# Tuning a nanobody against a phage protein

The starting design was a nanobody that sat on a mostly helical face of its target, a phage protein, holding on through CDR1 and CDR3. Every structure and effect described here was computed, not measured.

Target: MTVRYYWGKPKDIIRWYLRGTLYLSAQSRQSYIEKTGADPGNLPRLLKLLDNLDELFDSVDTDSIAVLCLRYVELLSIAETTKRTGLLAYQITAKTGKVMKKAKEIIAKA

Starting nanobody: EVQLVESGGGLVKPGGSLRLSCAASGFLIRFLSMAWFRQAPGKEREFVSAIDNKGSTKYVDSVKGRFTISRDNAKNSLYLQMNSLRAEDTAVYYCAASYLFDGDEDDVDYWGQGTLVTVSS

The predicted pose of the binder on its target:
């Protein structure tokens, strides 16, 4: 039994998604199923989560993706992110807030 | 562990071609900007080319028309096709990854160890 398909904190799931860790986990599970014939975790559920997150993030512009990664993967402060991007603090909040809300809703339903 | 590993460097005559590769492990490059830098003997490391996560490219003027950067997110790899090579292209070439990149090496979050390209008669 695994907890890989349980809800964890949405920010952690989003961080793992943006870094690519969820994809690497799915690939590892796929290889295990091919070797053994068994699926001890719920690969179809993880793949559905990935599909839904892909649909969301494919619609997000390049600048917003960069801000999301700086804030949620690299954990830069808003001040550090303004320095890195040249954006004002309210622009950072505007670029991230709607996307993060949608991502959290996707994770909650999964 | 995050790792970028370059390959494909070597000795080539002027006018020749090389294709550099950079394989990433420990993370996916999908949401990152990727870049190539180079450092010639006795010189500062300089920007060569970059490609963002949507495929938009930038090149230093001296390589425009001769070098082509590309990425293959499915293979988690970055490439540099170098054509019409010149002696001044001789350098160690570095793979770089960045969450936001505007040509400045201070924006680079991850570096490879480099691969040597020598253009000589």
């Amino acid at each position: 039994m695994t907890v890989r398909y349980y809800w964890g904190k949405p920010k952690d799931i989003i961080r793992w998604y943006l870094r690519g860790t969820l994809y690497l986990s799915a690939q590892s599970r796929q290889s295990y199923i091919e070797k053994t014939g068994a699926d001890p975790g719920n690969l179809p559920r993880l793949l559905k989560l990935l599909d839904n997150l892909d649909e969301l993030f494919d619609s997000v512009d390049t600048d917003s993706i960069a801000v999301l990664c700086l804030r949620y993967v690299e954990l830069l402060s808003i001040a550090e992110t303004t320095k890195r991007t040249g954006l004002l603090a309210y622009q950072i909040t505007a670029k991230t807030g709607k996307v993060m809300k949608k991502a959290k809703e996707i994770i909650a339903k999964a | 562990e995050v790792q970028l590993v370059e390959s494909g460097g070597g000795l080539v005559k002027p006018g020749g071609s090389l294709r550099l590769s950079c394989a990433a492990s420990g993370f996916l490059i999908r949401f990152l900007s990727m870049a190539w830098f180079r450092q010639a003997p006795g010189k500062e490391r300089e920007f060569v080319s970059a490609i963002d996560n949507k495929g938009s490219t930038k090149y230093v003027d001296s390589v425009k028309g001769r070098f082509t950067i590309s990425r293959d997110n499915a293979k988690n790899s970055l490439y540099l096709q170098m054509n019409s090579l010149r002696a001044e292209d001789t350098a160690v070439y570095y793979c770089a990854a960045s969450y936001l990149f505007d040509g400045d090496e201070d924006d680079v979050d991850y570096w490879g160890q480099g691969t040597l390209v020598t253009v000589s008669s």

Numbering is sequential along each chain rather than by an antibody scheme, and residues are the nanobody's unless marked as the target's.

In CDR1, Leu28 made a backbone hydrogen bond with target Arg19 and lay against target Gly20, Tyr23 and Leu24. Arg30 hydrogen-bonded to target Tyr17 and formed salt bridges with target Asp54 and Asp58, while Phe31 nestled among target Tyr17, Leu18, Phe57 and Ile65. In CDR3, Tyr99 covered target Cys69, Leu70, Val73 and Glu74, and Ser98, Leu100, Asp107 and Asp109 gathered around target Arg84.

## Step 1: isoleucine 29 to serine

What happened to predicted binding with isoleucine 29 to serine was that it went down. Ile29 had no steady target contact, yet the variant could not be placed confidently. The isoleucine may have supported CDR1 from within, and it stayed.

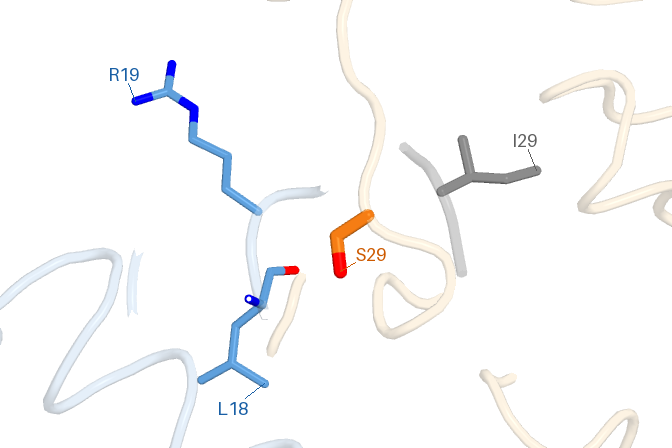
Isoleucine 29 to serine, overlaid on the earlier pose near target Leu18 and Arg19, with the old side chain gray, the new one orange and target residues blue. Here and below, any dashes link polar atoms that lie close in one sampled model; only those that persist from model to model count as bonds in the text.

## Step 2: asparagine 53 to serine

Per the predictions, asparagine 53 to serine appeared neutral. In CDR2, Asn53 grazed target Thr62 and Ile65, and serine grazed only the threonine, so there was probably little to lose. The change was not kept.

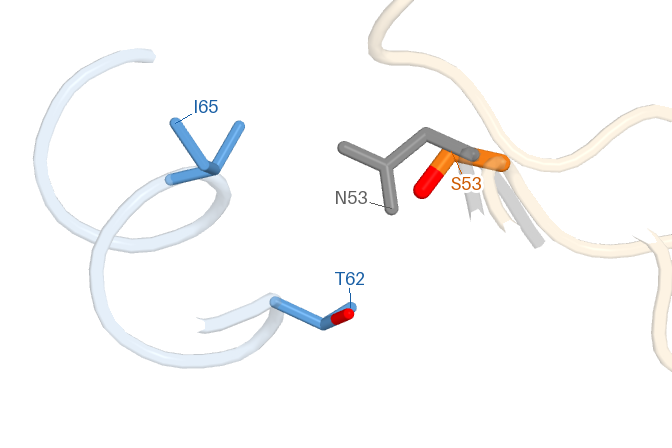
Asparagine 53 to serine, with target Thr62 and Ile65.

## Step 3: leucine 28 to phenylalanine

Leucine 28 to phenylalanine on this target: a probable wash, as modelled. The ring still met target Gly20 and Tyr23 but lost target Leu24 and the backbone bond to target Arg19. Arg30 engaged target Asp54 more closely, perhaps compensating. Leucine stayed.

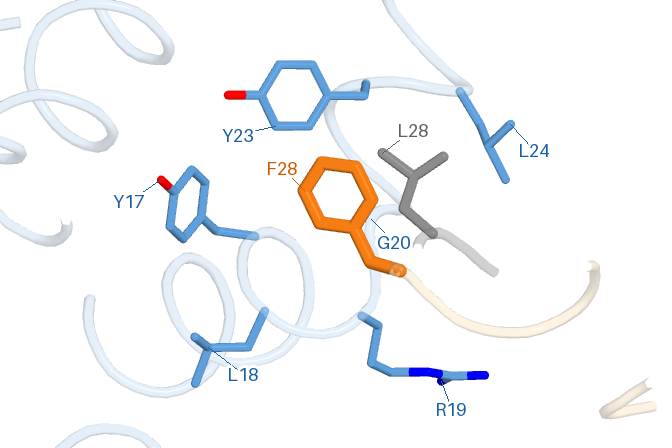
Leucine 28 to phenylalanine, with target Arg19, Gly20, Tyr23 and Leu24.

## Step 4: arginine 30 to isoleucine, asparagine 53 to serine

With arginine 30 to isoleucine and asparagine 53 to serine, predicted binding went far down. No reliable pose emerged. Since the serine alone had been neutral, the likely cause was isoleucine, which cannot replace arginine's bonds to target Tyr17, Asp54 and Asp58. The start remained the best design so far.

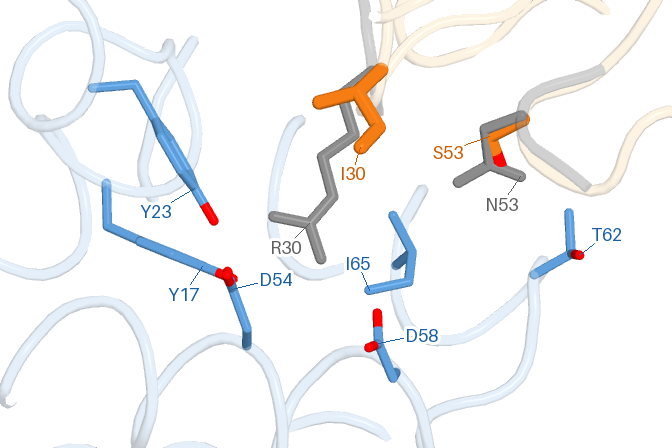
Arginine 30 to isoleucine and asparagine 53 to serine, overlaid on the earlier pose, with target Tyr17, Asp54, Asp58 and Thr62.

## Step 5: asparagine 53 to serine, aspartate 104 to serine

In the model, asparagine 53 to serine with aspartate 104 to serine appeared to boost binding. Ser53 only brushed target Thr62, and CDR3 position 104 had no steady contact before or after, though Lys54 gained a hydrogen bond to the backbone of target Asp58. Given step 2, removing the negative charge may have mattered, but that change was never tried alone. Both were carried forward.

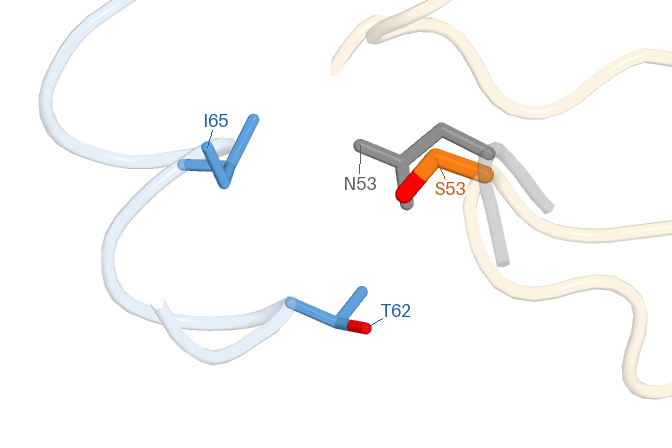
Asparagine 53 to serine, with target Thr62 and Ile65.

## Step 6: isoleucine 29 to serine

Isoleucine 29 to serine on the updated design: a probable impairment of predicted binding. Unlike isoleucine, serine reached the target, hydrogen-bonding to its Leu18 backbone and touching its Arg19. But Leu28 lost its backbone bond and its hold on target Gly20 and Tyr23, suggesting a costly loop shift. The change was dropped.

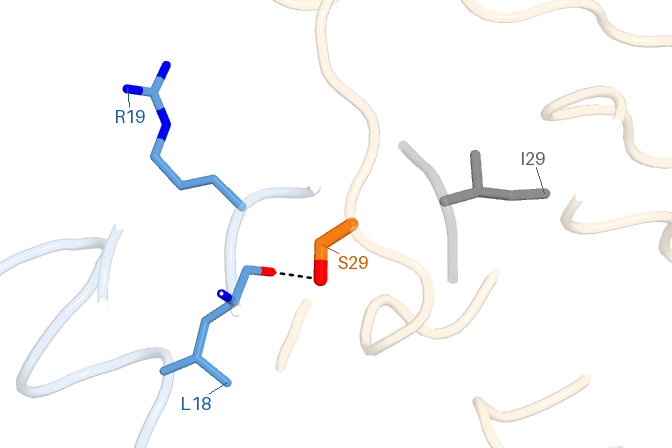
Isoleucine 29 to serine, with the old binder overlaid on the new pose near target Leu18 and Arg19.

## Step 7: arginine 30 to phenylalanine

What happened with arginine 30 to phenylalanine was that predicted binding fell sharply. The variant had no trustworthy pose, plausibly because the ring offered neither a charge for target Asp54 and Asp58 nor a hydrogen bond for target Tyr17. Arginine stayed.

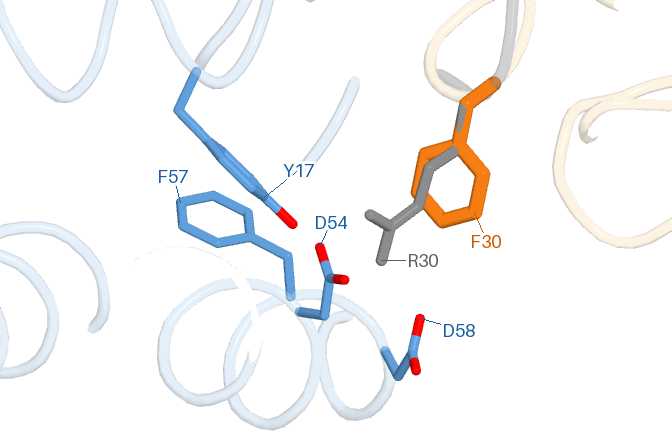
Arginine 30 to phenylalanine, overlaid on the earlier pose, with target Tyr17, Asp54, Phe57 and Asp58.

## Step 8: arginine 30 to tryptophan, aspartate 109 to glutamine

Per the predictions, arginine 30 to tryptophan with aspartate 109 to glutamine appeared to compromise binding severely. The pair removed the charges that had bridged to the target's aspartates and its Arg84, and the pose became uncertain. Earlier steps cast suspicion on position 30, but the effects could not be separated. Neither change was kept.

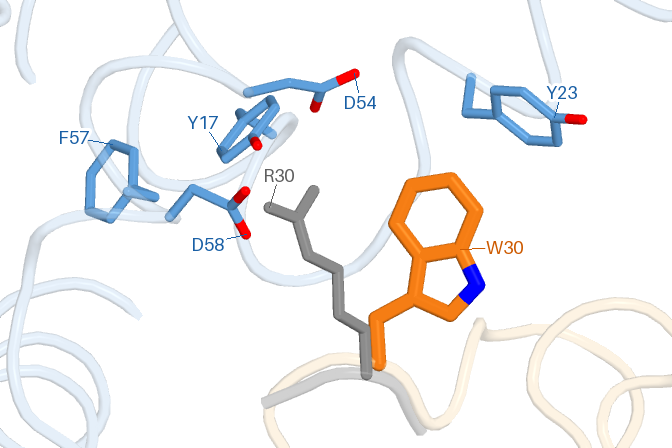
Arginine 30 to tryptophan, with target Tyr17, Tyr23, Asp54, Phe57 and Asp58.

## Step 9: aspartate 102 to arginine

Aspartate 102 to arginine on this target: a probable improvement, as computed. The CDR3 aspartate had made no lasting contact, whereas the longer arginine hydrogen-bonded to the backbone of target Arg84. That apparently outweighed both the nearby like charge and the loss of Lys54's bond to target Asp58. This became the best design so far.

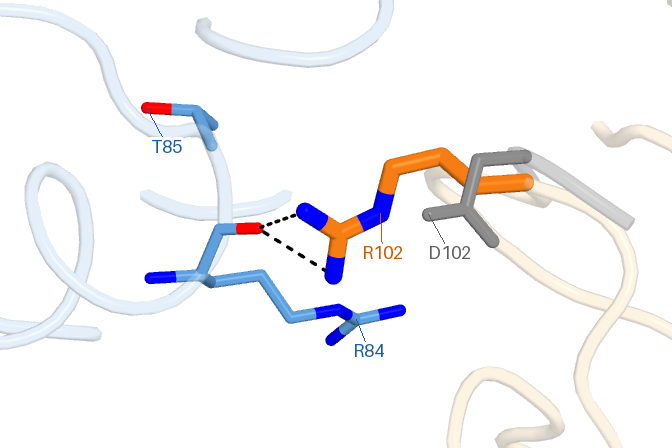
Aspartate 102 to arginine, with target Arg84 and Thr85.

## Step 10: leucine 28 to phenylalanine

With leucine 28 to phenylalanine, predicted binding stayed put. This time the residue kept the backbone bond to target Arg19 and leaned on it as well as on target Gly20 and Tyr23, while Lys54 regained its bond. The extra bulk seemed to buy nothing and was not kept.

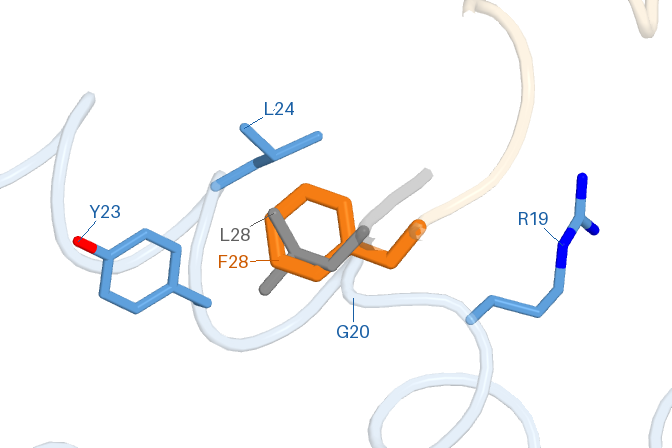
Leucine 28 to phenylalanine, with target Arg19, Gly20, Tyr23 and Leu24.

## Step 11: methionine 34 to leucine

In the model, methionine 34 to leucine appeared neutral. Neither side chain made steady target contact, as expected for a position that usually faces the nanobody's core. Leu100 picked up target Leu70 without evident benefit, and methionine stayed.

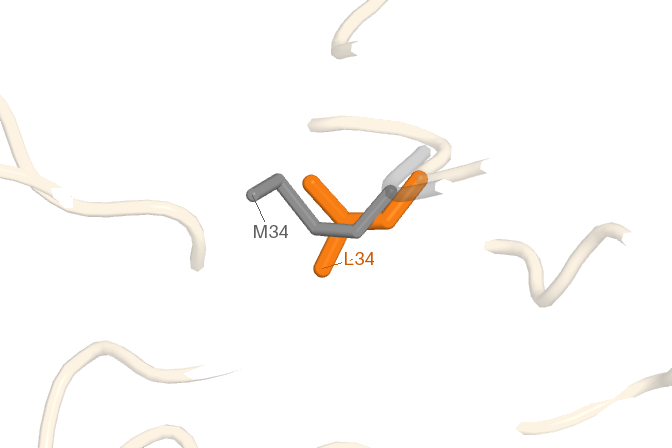
Methionine 34 to leucine, with no target residue close enough to draw.

## Step 12: leucine 28 to isoleucine, serine 53 to asparagine

Leucine 28 to isoleucine plus serine 53 to asparagine: a probable wash for predicted binding. Ile28 kept the backbone bond and target Gly20 but lost target Tyr23, while Asn53 hydrogen-bonded to target Thr62. The effects may have cancelled, or both been small. Neither change was retained.

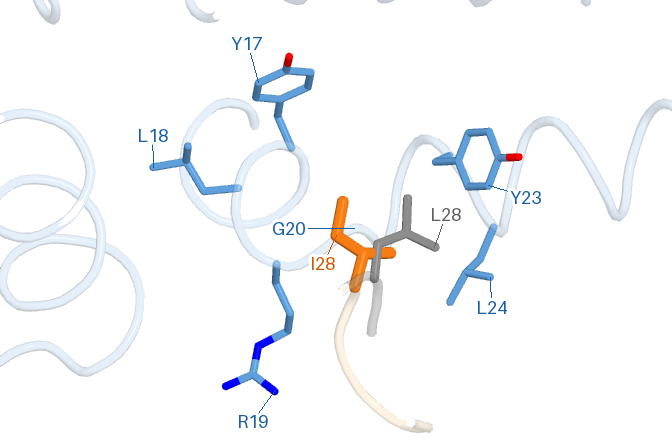
Leucine 28 to isoleucine, with target Arg19, Gly20, Tyr23 and Leu24.

## Step 13: tyrosine 99 to methionine

What happened to predicted binding with tyrosine 99 to methionine was that it dropped. Tyrosine had rested on target Cys69, Leu70 and Glu74, and methionine touched these plus target Val73, so the contacts did not explain the loss. A rigid ring may fit better than a flexible chain. Tyrosine stayed.

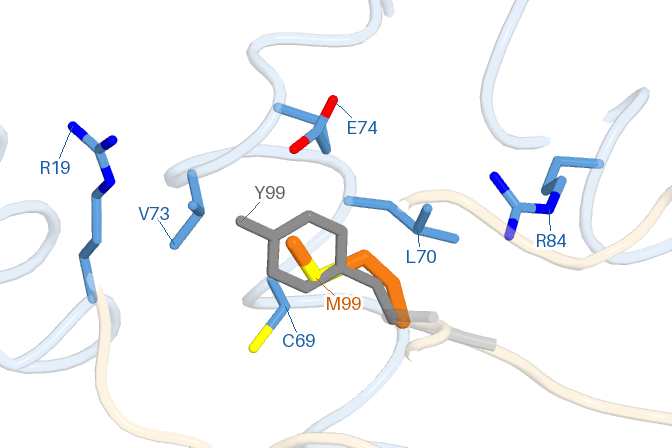
Tyrosine 99 to methionine, with target Cys69, Leu70, Val73 and Glu74.

## Step 14: aspartate 109 to arginine

Per the predictions, aspartate 109 to arginine appeared to boost binding. Asp109 had paired with target Arg84, but in the starting design it also lay near the like-charged target Glu74. Arginine formed a salt bridge with that glutamate instead, plausibly turning repulsion into attraction. Asp52 and Lys54 settled against target Thr62, and Leu100 took over target Leu70 from Tyr99. The change was carried forward.

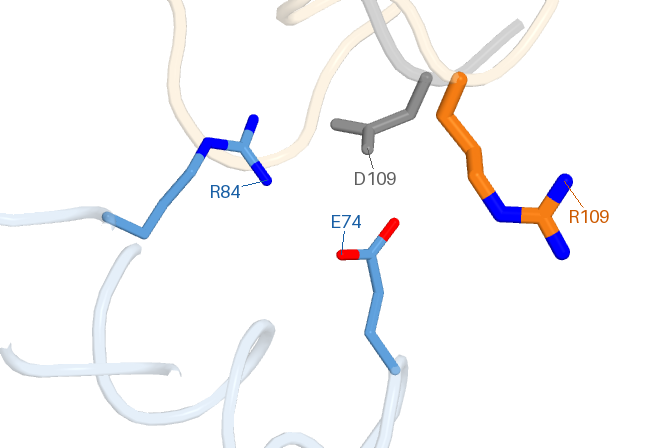
Aspartate 109 to arginine, with target Glu74 and Arg84.

## Step 15: arginine 30 to tyrosine

Arginine 30 to tyrosine on this target: a probable impairment, as modelled. Tyrosine merely skimmed target Asp58, giving up arginine's salt bridges and hydrogen bond. Asp52 also lost target Thr62 and Arg109 its salt bridge, suggesting that Arg30 steadied the wider interface. Arginine stayed.

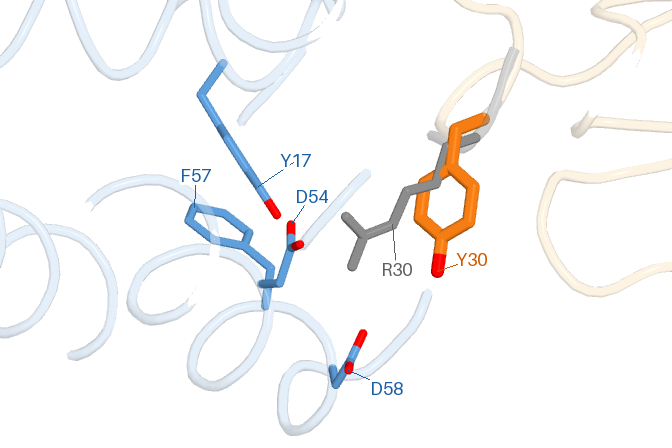
Arginine 30 to tyrosine, with target Tyr17, Asp54, Phe57 and Asp58.

## Step 16: phenylalanine 27 to glutamate, tyrosine 99 to phenylalanine

With phenylalanine 27 to glutamate and tyrosine 99 to phenylalanine, predicted binding went far down. In CDR1, Phe27 had brushed target Arg19 and Leu24, and glutamate formed a salt bridge with that arginine. Phe99 kept tyrosine's packing, Lys54 bonded to the backbone of target Phe57, and Leu100 lost target Leu70. These contacts did not explain so large a drop, and neither change could be blamed alone. Both were discarded.

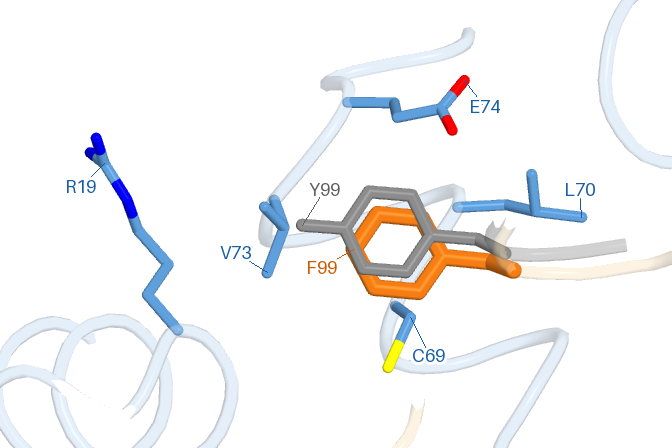
Tyrosine 99 to phenylalanine, with target Cys69, Leu70, Val73 and Glu74.

## The resulting design

The best design overall came from step 14 and carried Ser53, Arg102, Ser104 and Arg109. Its predicted binding was far better than the start's, with moderate confidence in the modelled interface.

Final nanobody: EVQLVESGGGLVKPGGSLRLSCAASGFLIRFLSMAWFRQAPGKEREFVSAIDSKGSTKYVDSVKGRFTISRDNAKNSLYLQMNSLRAEDTAVYYCAASYLFRGSEDDVRYWGQGTLVTVSS

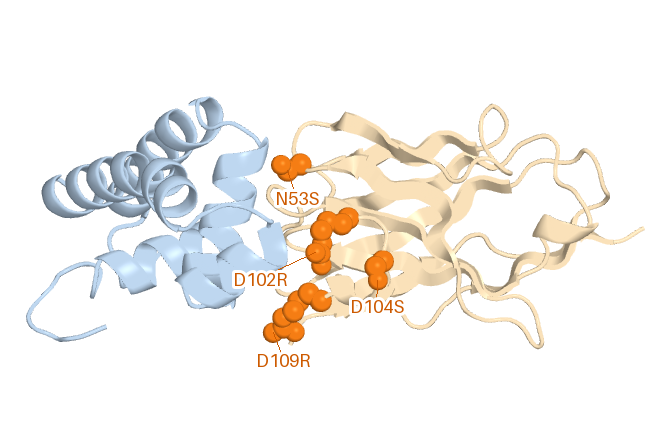
The final complex, with the target pale blue, the binder pale orange and side chains that differ from the start as orange spheres.

## What this target wants

The predictions favor arginine at position 30, facing target Tyr17, Asp54 and Asp58, flanked by hydrophobic residues at 28 and 31. Position 28 tolerated leucine, phenylalanine or, in a paired change, isoleucine; Phe31 was never varied.

In CDR3, they favor tyrosine at 99, arginine at 109 for target Glu74, and arginine at 102 to reach the backbone of target Arg84. Ser98, Leu100 and Asp107 also held that target residue but went untested. Every gain removed a CDR3 aspartate, hinting that this loop started out too acidic.

The predictions argue against hydrophobic or aromatic replacements for Arg30, serine at 29, methionine at 99, and glutamate at 27 combined with phenylalanine at 99.